# Edits to a minibinder against a STAS/SEC14 domain-containing protein

The target was a STAS/SEC14 domain-containing protein from an Acidobacteriota bacterium.

Target sequence: MPCDVMVNKGCLLVVKIAGKLAKSELEVSQKVAADVIQREGRARVLILAQTFDGWEEGGNWGELSFMMKYDSQIERIAIVGKEKWEDELLAFTGQGMRTGQVKYFPSARVSPARTWVLE

Starting binder sequence: DLVGEIVNFKFRKDGKEVDFNLKVVKAKVTKDKLELELRWKDNKILFTAEKKGDEVNADIKHDDNEELKYFKPILLFSLSIYFLFVYFLQ

This is the structural model for those sequences.
Amino acid sequence: MPCDVMVNKGCLLVVKIAGKLAKSELEVSQKVAADVIQREGRARVLILAQTFDGWEEGGNWGELSFMMKYDSQIERIAIVGKEKWEDELLAFTGQGMRTGQVKYFPSARVSPARTWVLE
Amino acid sequence: DLVGEIVNFKFRKDGKEVDFNLKVVKAKVTKDKLELELRWKDNKILFTAEKKGDEVNADIKHDDNEELKYFKPILLFSLSIYFLFVYFLQ
């Protein structure tokens, strides 16, 4: 299942992850995020992960250049998904460690997540 | 000094929780490179990270263990976030 990137407007990036996430799919999303940051100076990310099913094997998961370069310009990440993935997705996105805020929302709470990520 | 630091992650496989209580037992740190040996239960985990200009690359190598194999991508990312932000941003 592919990772789809949807840019609504301004600094908001919406990423939908369905099925297993491949590193190459993450890299596509990161290139779009880099373009948003270069244009707007900052980014707000909404991750729609209601049908997320883990990480695909293989790929260069140790390539971290995007995260290390752009961390300070990603102000908020909202994640919408199932409870069973909360710990893993918060760890994956660096909640509590990265500069910006990361917040997890239940699968049904897309509107509150969108409101919060844009505040 | 990183030796003695404990990093905790709690991840799930098939509804079963796996506690990763990783202890740093050896550390080699230079300006652009971090090499850690970690222990989880009786398993050895080698974490390396290197910055070359704008490129940052990390890797883990570990003893043959099914949980480490299954969780390798998220462990690599989580350890990288923990040590690169904690160490290089301090």
């Amino acid at each position: 299942m592919p990772c789809d990137v949807m840019v609504n407007k301004g600094c908001l990036l919406v990423v939908k992850i369905a099925g297993k996430l491949a590193k190459s799919e993450l890299e596509v999303s990161q290139k779009v995020a880099a373009d948003v940051i270069q244009r707007e100076g900052r980014a707000r990310v909404l991750i729609l992960a209601q049908t997320f099913d883990g990480w695909e094997e293989g790929g260069n998961w140790g390539e971290l250049s995007f995260m290390m370069k752009y961390d300070s310009q990603i102000e908020r990440i909202a994640i919408v998904g199932k409870e069973k993935w909360e710990d893993e997705l918060l760890a994956f996105t660096g909640q509590g460690m990265r500069t910006g805020q990361v917040k997890y929302f239940p699968s049904a709470r897309v509107s509150p997540a969108r409101t919060w990520v844009l505040e | 000094d990183l030796v003695g630091e404990i990093v905790n992650f709690k991840f799930r496989k098939d509804g079963k929780e796996v506690d990763f209580n990783l202890k740093v037992v050896k550390a080699k740190v230079t300006k652009d490179k971090l090499e850690l040996e970690l222990r989880w239960k009786d398993n050895k985990i080698l974490f390396t990270a290197e910055k070359k200009g704008d490129e940052v690359n990390a890797d883990i190598k570990h003893d043959d263990n099914e949980e480490l194999k299954y969780f390798k991508p998220i462990l690599l990312f989580s350890l990288s976030i923990y040590f690169l932000f904690v160490y290089f941003l301090q």

All structures and binding effects described here were predicted by computation, and none was measured.

Round 1. With V56R, L84A and V86H in place, predicted binding fell, and the edits were dropped. R56, on the binder's fifth strand, kept the backbone hydrogen bonds to target L64 and S65 but put a charge beside the nonpolar target residues L64 and M68. In the binder's helix, A84 still reached target M68, H86 lost a faint contact with target M97, and I81 lost target G94. Reduced hydrophobic cover around target M68 was a plausible cause, though no edit could be singled out.

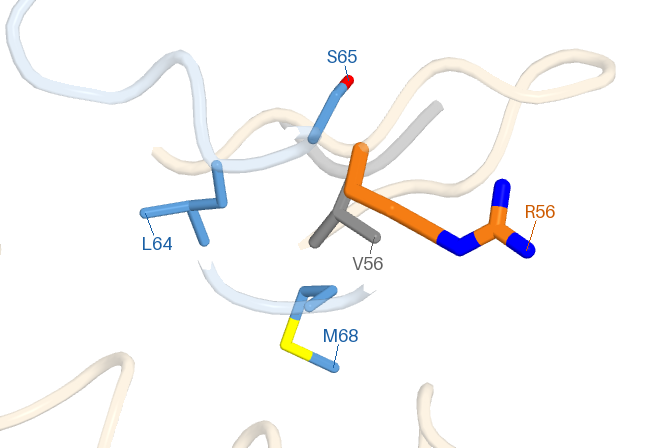
V56R beside target L64, S65 and M68, with the old side chain in gray, the new one in orange and target residues in blue. Only one of the repeated predictions is pictured each time, with dashes for its possible hydrogen bonds; a bond that most other predictions lack is treated as absent in the text.

Round 2. K10R was predicted to be equivalent to the parent sequence and was not kept. Lysine and arginine at this position in the binder's first strand both only grazed target D87. The edit preserved the positive charge and made no firmer contact.

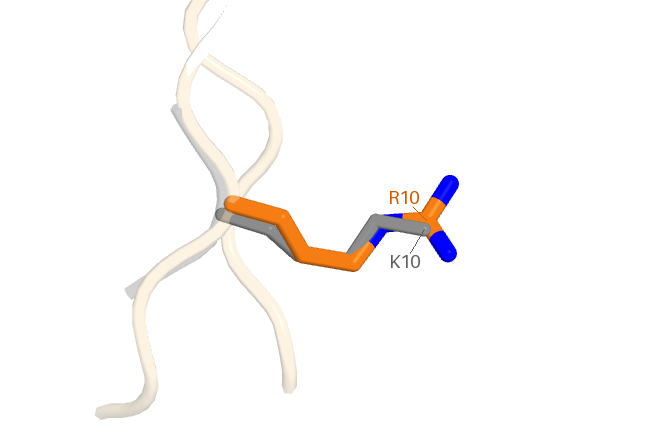
K10R, with no target residue close enough to be drawn.

Round 3. The N57H variant was modelled as neither a stronger nor a weaker binder, so it was set aside. On the binder's fifth strand, N57 had brushed target N60, G62 and E63, whereas the histidine rested against G62 alone. Binder S80 lost target L64 and binder F85 lost target M67, which may have offset any benefit.

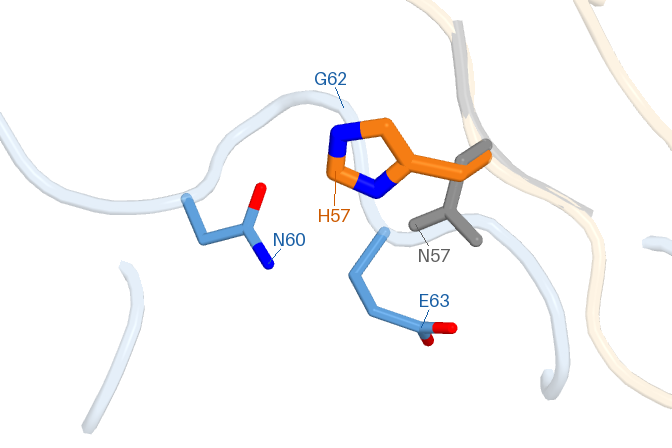
N57H near target N60, G62 and E63.

Round 4. Taking on E55L, I74Y and I81V brought no change in expected binding, and the parent sequence stood. Binder position 55 stayed at the fringe of target S65. In the helix, Y74 kept target W55 but lost E88, and the shorter V81 kept target M67 but lost G94 and M97. The first strand also changed partners: F11 left target A91, R12 traded its salt bridge with target D87 for a hydrogen bond to the target K84 backbone, and K13 paired with target E57. Gains and losses may have cancelled.

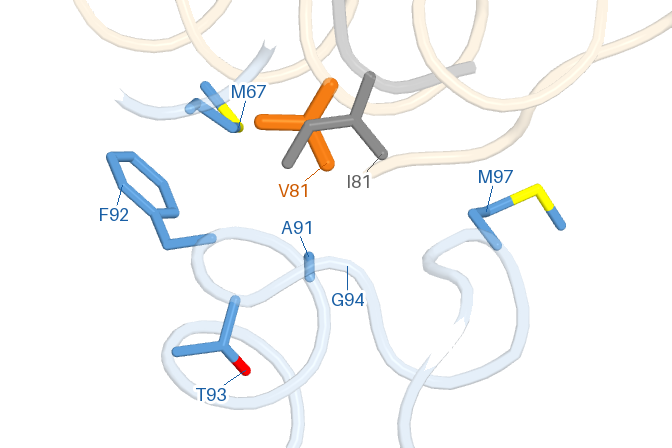
I81V with target M67, A91, F92, T93, G94 and M97.

Round 5. The V86I variant appeared in the prediction to bind about as strongly as the parent sequence and was not retained. The extra carbon turned a glancing contact between the binder's helix and target M97 into a steady one, apparently too small an addition to matter.

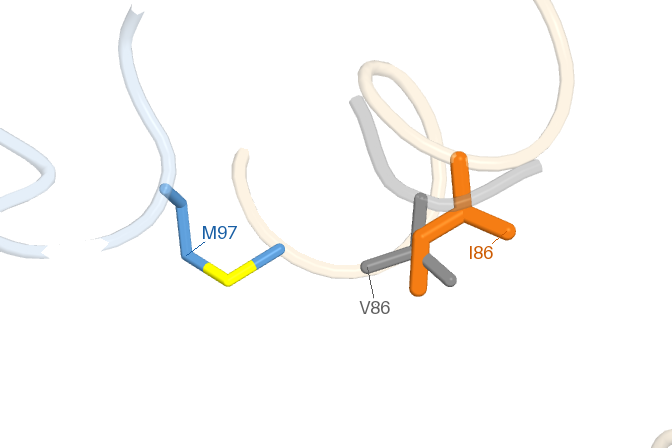
V86I next to target M97.

Round 6. For S80A, computed binding persisted unchanged, and serine stayed. This residue of the binder's helix had lain against target L64, which alanine only just reached. Neither the hydroxyl nor the closer contact seemed to contribute much.

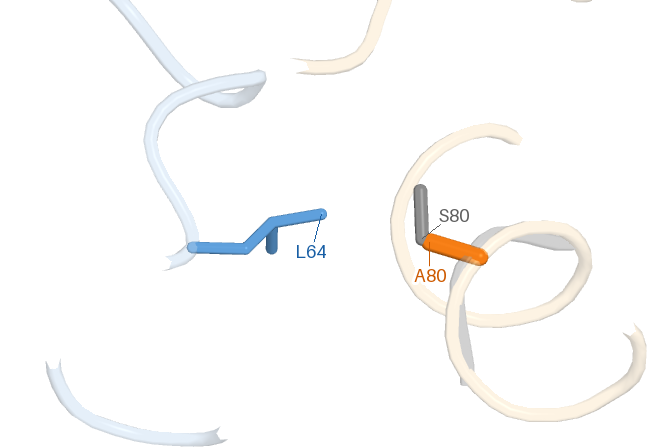
S80A next to target L64.

Round 7. With I74L in place, predicted binding dropped, so isoleucine was kept. Both isomers, early in the binder's helix, lay against target W55 and E88, and the only contact lost was between binder S80 and target L64. That contact had weakened harmlessly in round 6, so the contacts did not explain the result. A subtler difference in fit was possible.

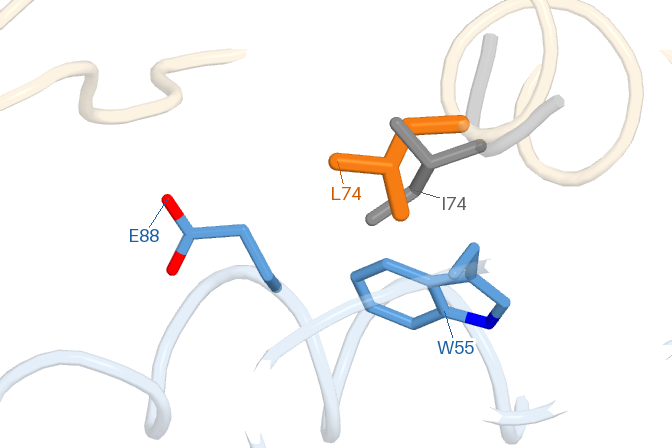
I74L with target W55 and E88.

Round 8. K10F came out weaker than the parent sequence in the prediction and was discarded. The phenylalanine lost the lysine's marginal contact with target D87 and found no other partner. Since arginine had been tolerated, this binder position may have favored a positive or at least polar side chain near the acidic target residue.

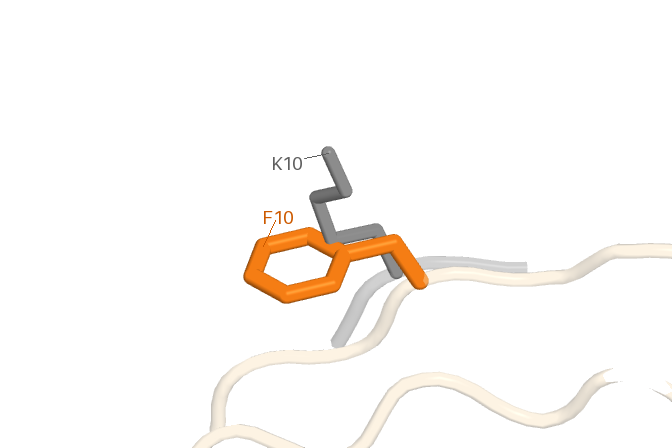
K10F, with no target residue near enough to be shown.

Round 9. The K33S variant was predicted to be no stronger and no weaker a binder, and was not adopted. Position 33, on the binder's third strand, had no lasting contact with the target as either lysine or serine, consistent with the lack of effect.

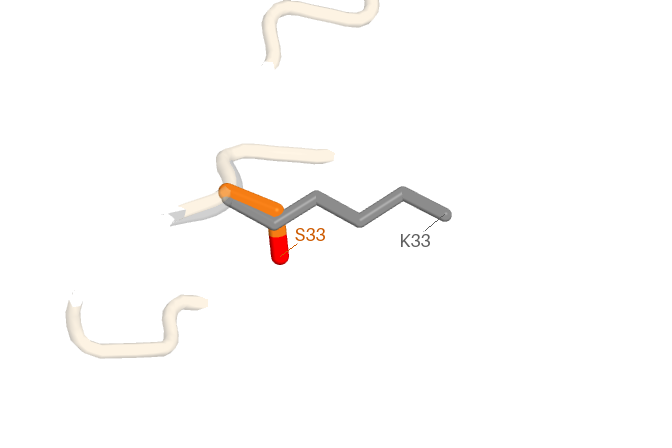
K33S, with no target residue within drawing range.

Round 10. Adding E55K, S78M and F85K improved expected binding, and all three entered the parent sequence. In the binder's helix, F85 had lain against target M67, M68, D71, M97 and R98. Lysine instead formed a salt bridge with target D71 and hydrogen bonds to target T99 and the M97 backbone, a better chemical match for those polar groups. M78 settled against target A91 and M97, where serine had only skimmed A91 and F92, while K55 remained peripheral, near target E63 and S65.

The surrounding contacts shifted too. Binder Y70 and F71 engaged target E88, binder R12 lost its hydrogen bond to that residue, and binder F77 gained target T93 while losing W61 and L64. K85 and M78 were the likeliest contributors, but neither was tested alone.

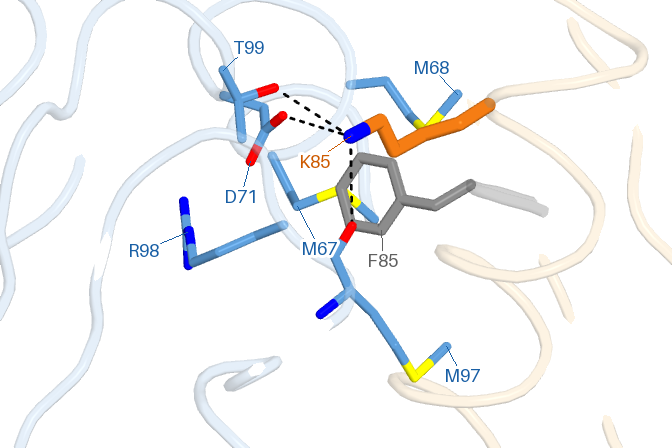
F85K among target M67, M68, D71, M97, R98 and T99.

Round 11. The F88L variant seemed, as modelled, to bind about as strongly as the new parent sequence and was not carried forward. Near the end of the binder's helix, the phenylalanine had touched target M68, and the leucine no longer did so reliably. That contact appeared dispensable, perhaps because binder V56, L84 and L89 also covered M68.

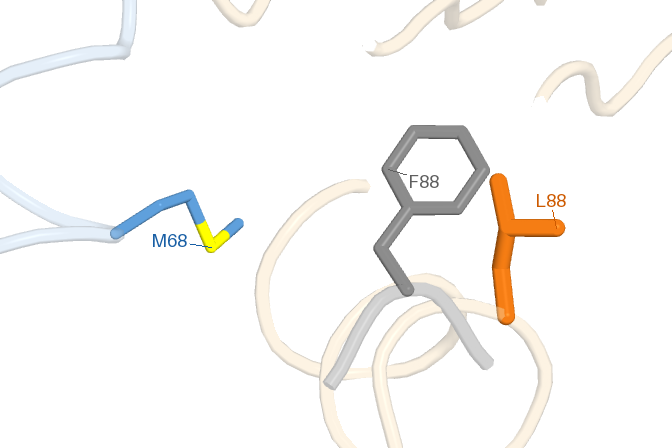
F88L near target M68.

Round 12. For V56E, I74H and L76G, predicted binding deteriorated sharply, and the edits were rejected. The variant could not be placed on the target with confidence, so its new contacts were unknown. In the parent sequence, binder V56 had covered target L64 and M68, I74 had met target W55, E88, A91 and F92, and L76 had rested on target W61 and G62. Removing three hydrophobic contacts at once probably undermined the interface, and glycine may also have loosened the helix.

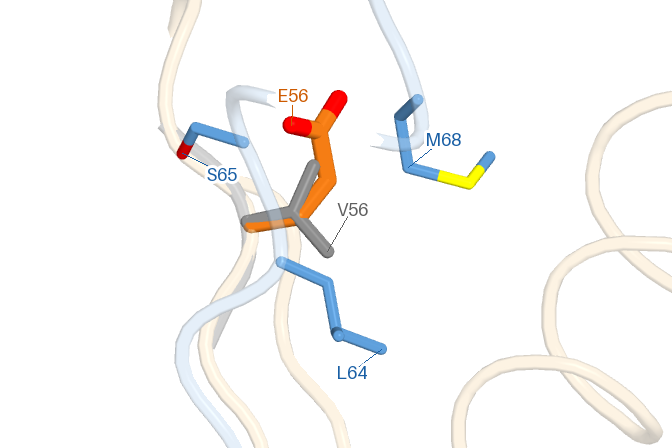
V56E with target L64, S65 and M68.

Round 13. With V56L, F77E and L89M in place, computed binding stayed level, and none was kept. L56 preserved the valine's backbone hydrogen bonds and its contacts with target L64 and M68, as suited another aliphatic residue. Binder E77 kept target F92 and exchanged M67 and T93 for L64. Binder M89 and L84 lost target M68, while binder K51 gained it. The contacts did not explain why a glutamate was tolerated in such nonpolar surroundings.

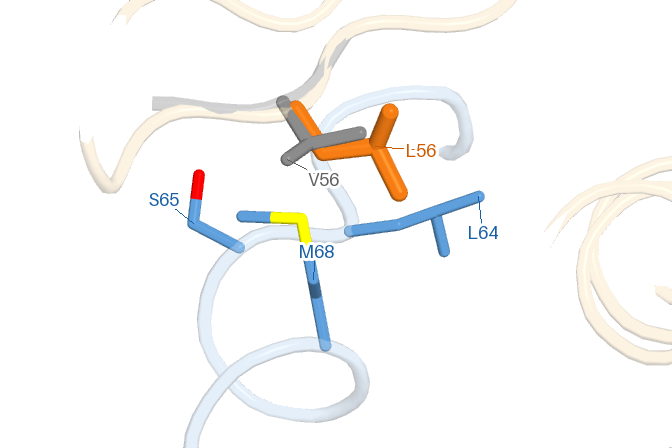
V56L with target L64, S65 and M68.

Round 14. I81F was predicted to be far stronger than the parent sequence and was carried forward. In the middle of the binder's helix, isoleucine had touched target M67, M97 and R98. The ring kept all three and reached target T93 and G94 as well. Binder F77 also gained target L26, W61 and L64, although binder Y70 lost its hydrogen bond to target E88 and binder I74 lost target A91 and F92. This single edit probably filled a methionine-lined hollow that isoleucine, like valine in round 4, had left partly empty.

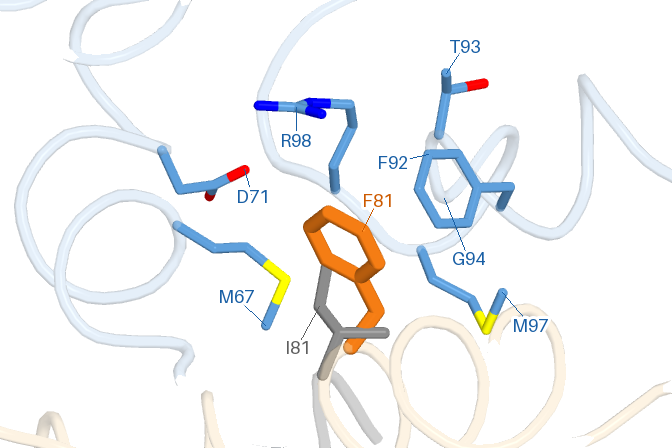
I81F among target M67, D71, F92, T93, G94, M97 and R98.

Round 15. The L89G variant was modelled as neither stronger nor weaker than the updated parent sequence, and leucine remained. Removing this side chain at the end of the binder's helix left only a trace of contact with target M68. As in round 11, the helix tip seemed to add little.

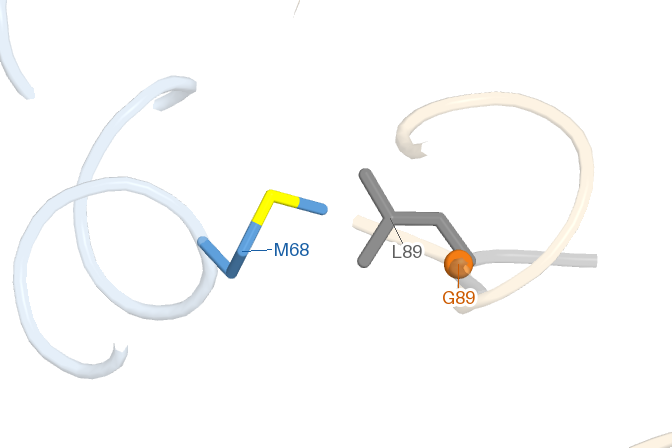
L89G near target M68.

Round 16. Taking on Y70A, L76F and L89G caused a loss of expected binding, and the set was dropped. A70 gave up the tyrosine's slight contact with target W85, F76 added target L64 to W61 and G62, and G89 again hardly reached target M68. On the binder's first strand, F11 came away from target D87, E88 and A91, while R12 and K13 formed salt bridges with target D87 and E88, respectively. The new charge pairs apparently did not make up for the displaced ring.

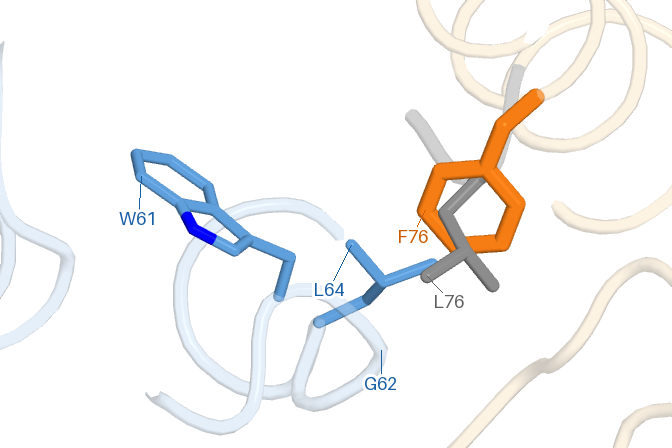
L76F with target W61, G62 and L64.

Round 17. The variant with L76F alone seemed in the prediction to bind about as strongly as the parent sequence and was not kept. The ring lay on target W61 and G62 as leucine had. Binder R12 gained a salt bridge and a backbone hydrogen bond with target D87, and binder Y70 a hydrogen bond to target E88, without evident benefit. Because L76F and L89G were each neutral alone, the loss in round 16 pointed to Y70A or to the combination.

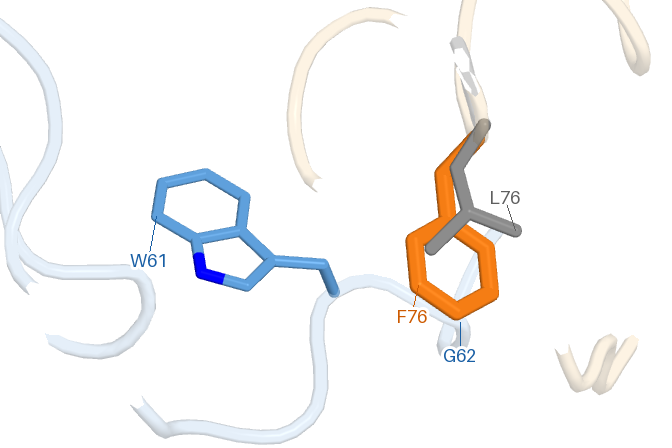
L76F with target W61 and G62.

Round 18. For L84P, modelled binding deteriorated, and leucine was retained. Proline scarcely reached target M68, which the leucine had covered. It also lacks the amide hydrogen needed within a helix, so lost contact and distortion of the binder could both have contributed.

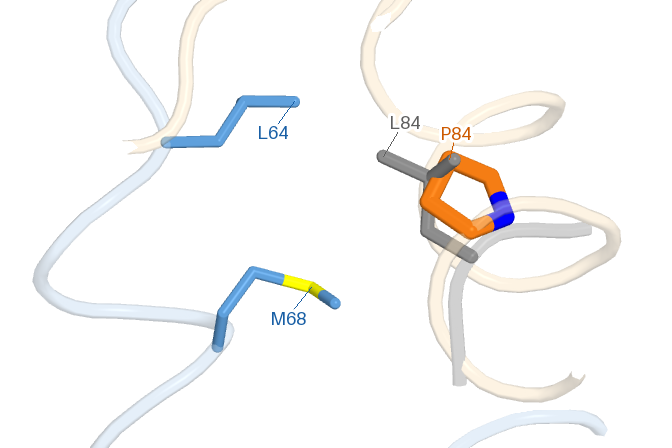
L84P with target L64 and M68.

Round 19. With K69E, F71Y and L76F in place, predicted binding held steady, and the parent sequence was unchanged. At the start of the binder's helix, E69 lost the lysine's faint contact with target E57, while Y71 sat more firmly against target E88. F76 again met target W61 and G62, and binder I74 regained target A91 and F92. These added contacts apparently counted for little.

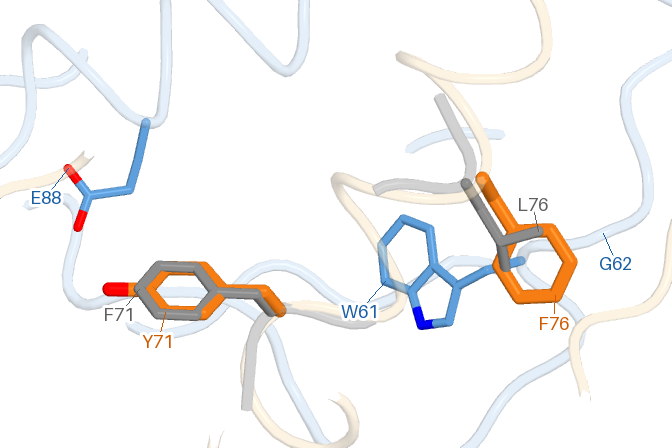
L76F and F71Y with target W61, G62 and E88.

The best design was the round 14 variant, carrying E55K, S78M, I81F and F85K. It was predicted to bind far better than the starting design, with a confidently modelled interface.

Final binder sequence: DLVGEIVNFKFRKDGKEVDFNLKVVKAKVTKDKLELELRWKDNKILFTAEKKGDKVNADIKHDDNEELKYFKPILLFMLSFYFLKVYFLQ

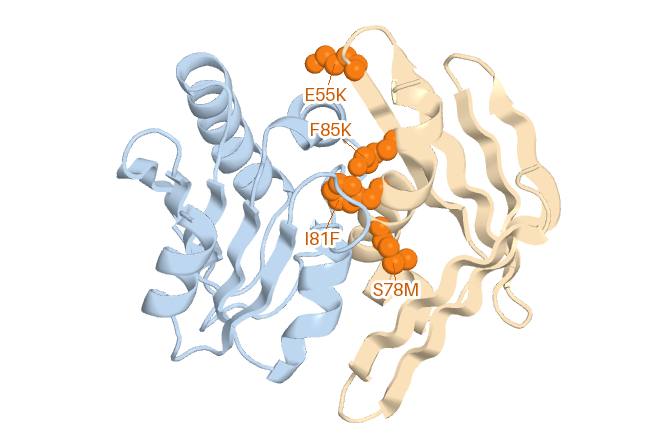
The whole final complex, with the target in pale blue, the binder in pale orange and side chains that differ from the start as orange spheres.

The predictions favored a binder helix that filled the target's hydrophobic surface. The clearest preference was for phenylalanine at binder position 81, against target M67, T93, G94, M97 and R98. Beside it, binder M78 and Y82 covered target M97, and binder K85 supplied a positive charge for target D71 and a hydrogen-bond donor for T99, though M78 and K85 were supported only as part of a group. Binder F77 spanned target L26, W61, L64, M67 and F92, but round 13 left its necessity uncertain.

Around that core, the predictions favored isoleucine over leucine at binder position 74, leucine or phenylalanine at 76 against target W61, and leucine at 84 against target M68. Binder V56 and A58 paired their backbones with target L64 and G62, with valine or leucine suiting position 56, and binder F11 covered target D87, E88 and A91.

The binder edits to avoid, by these predictions, were I74L, L84P and K10F. Charged residues at 56, histidine at 74 or 86, glycine at 76 and alanine at 70 or 84 were suspect, but appeared only in combinations. Single edits at binder positions 33, 57, 80, 86, 88 and 89 left predicted binding level.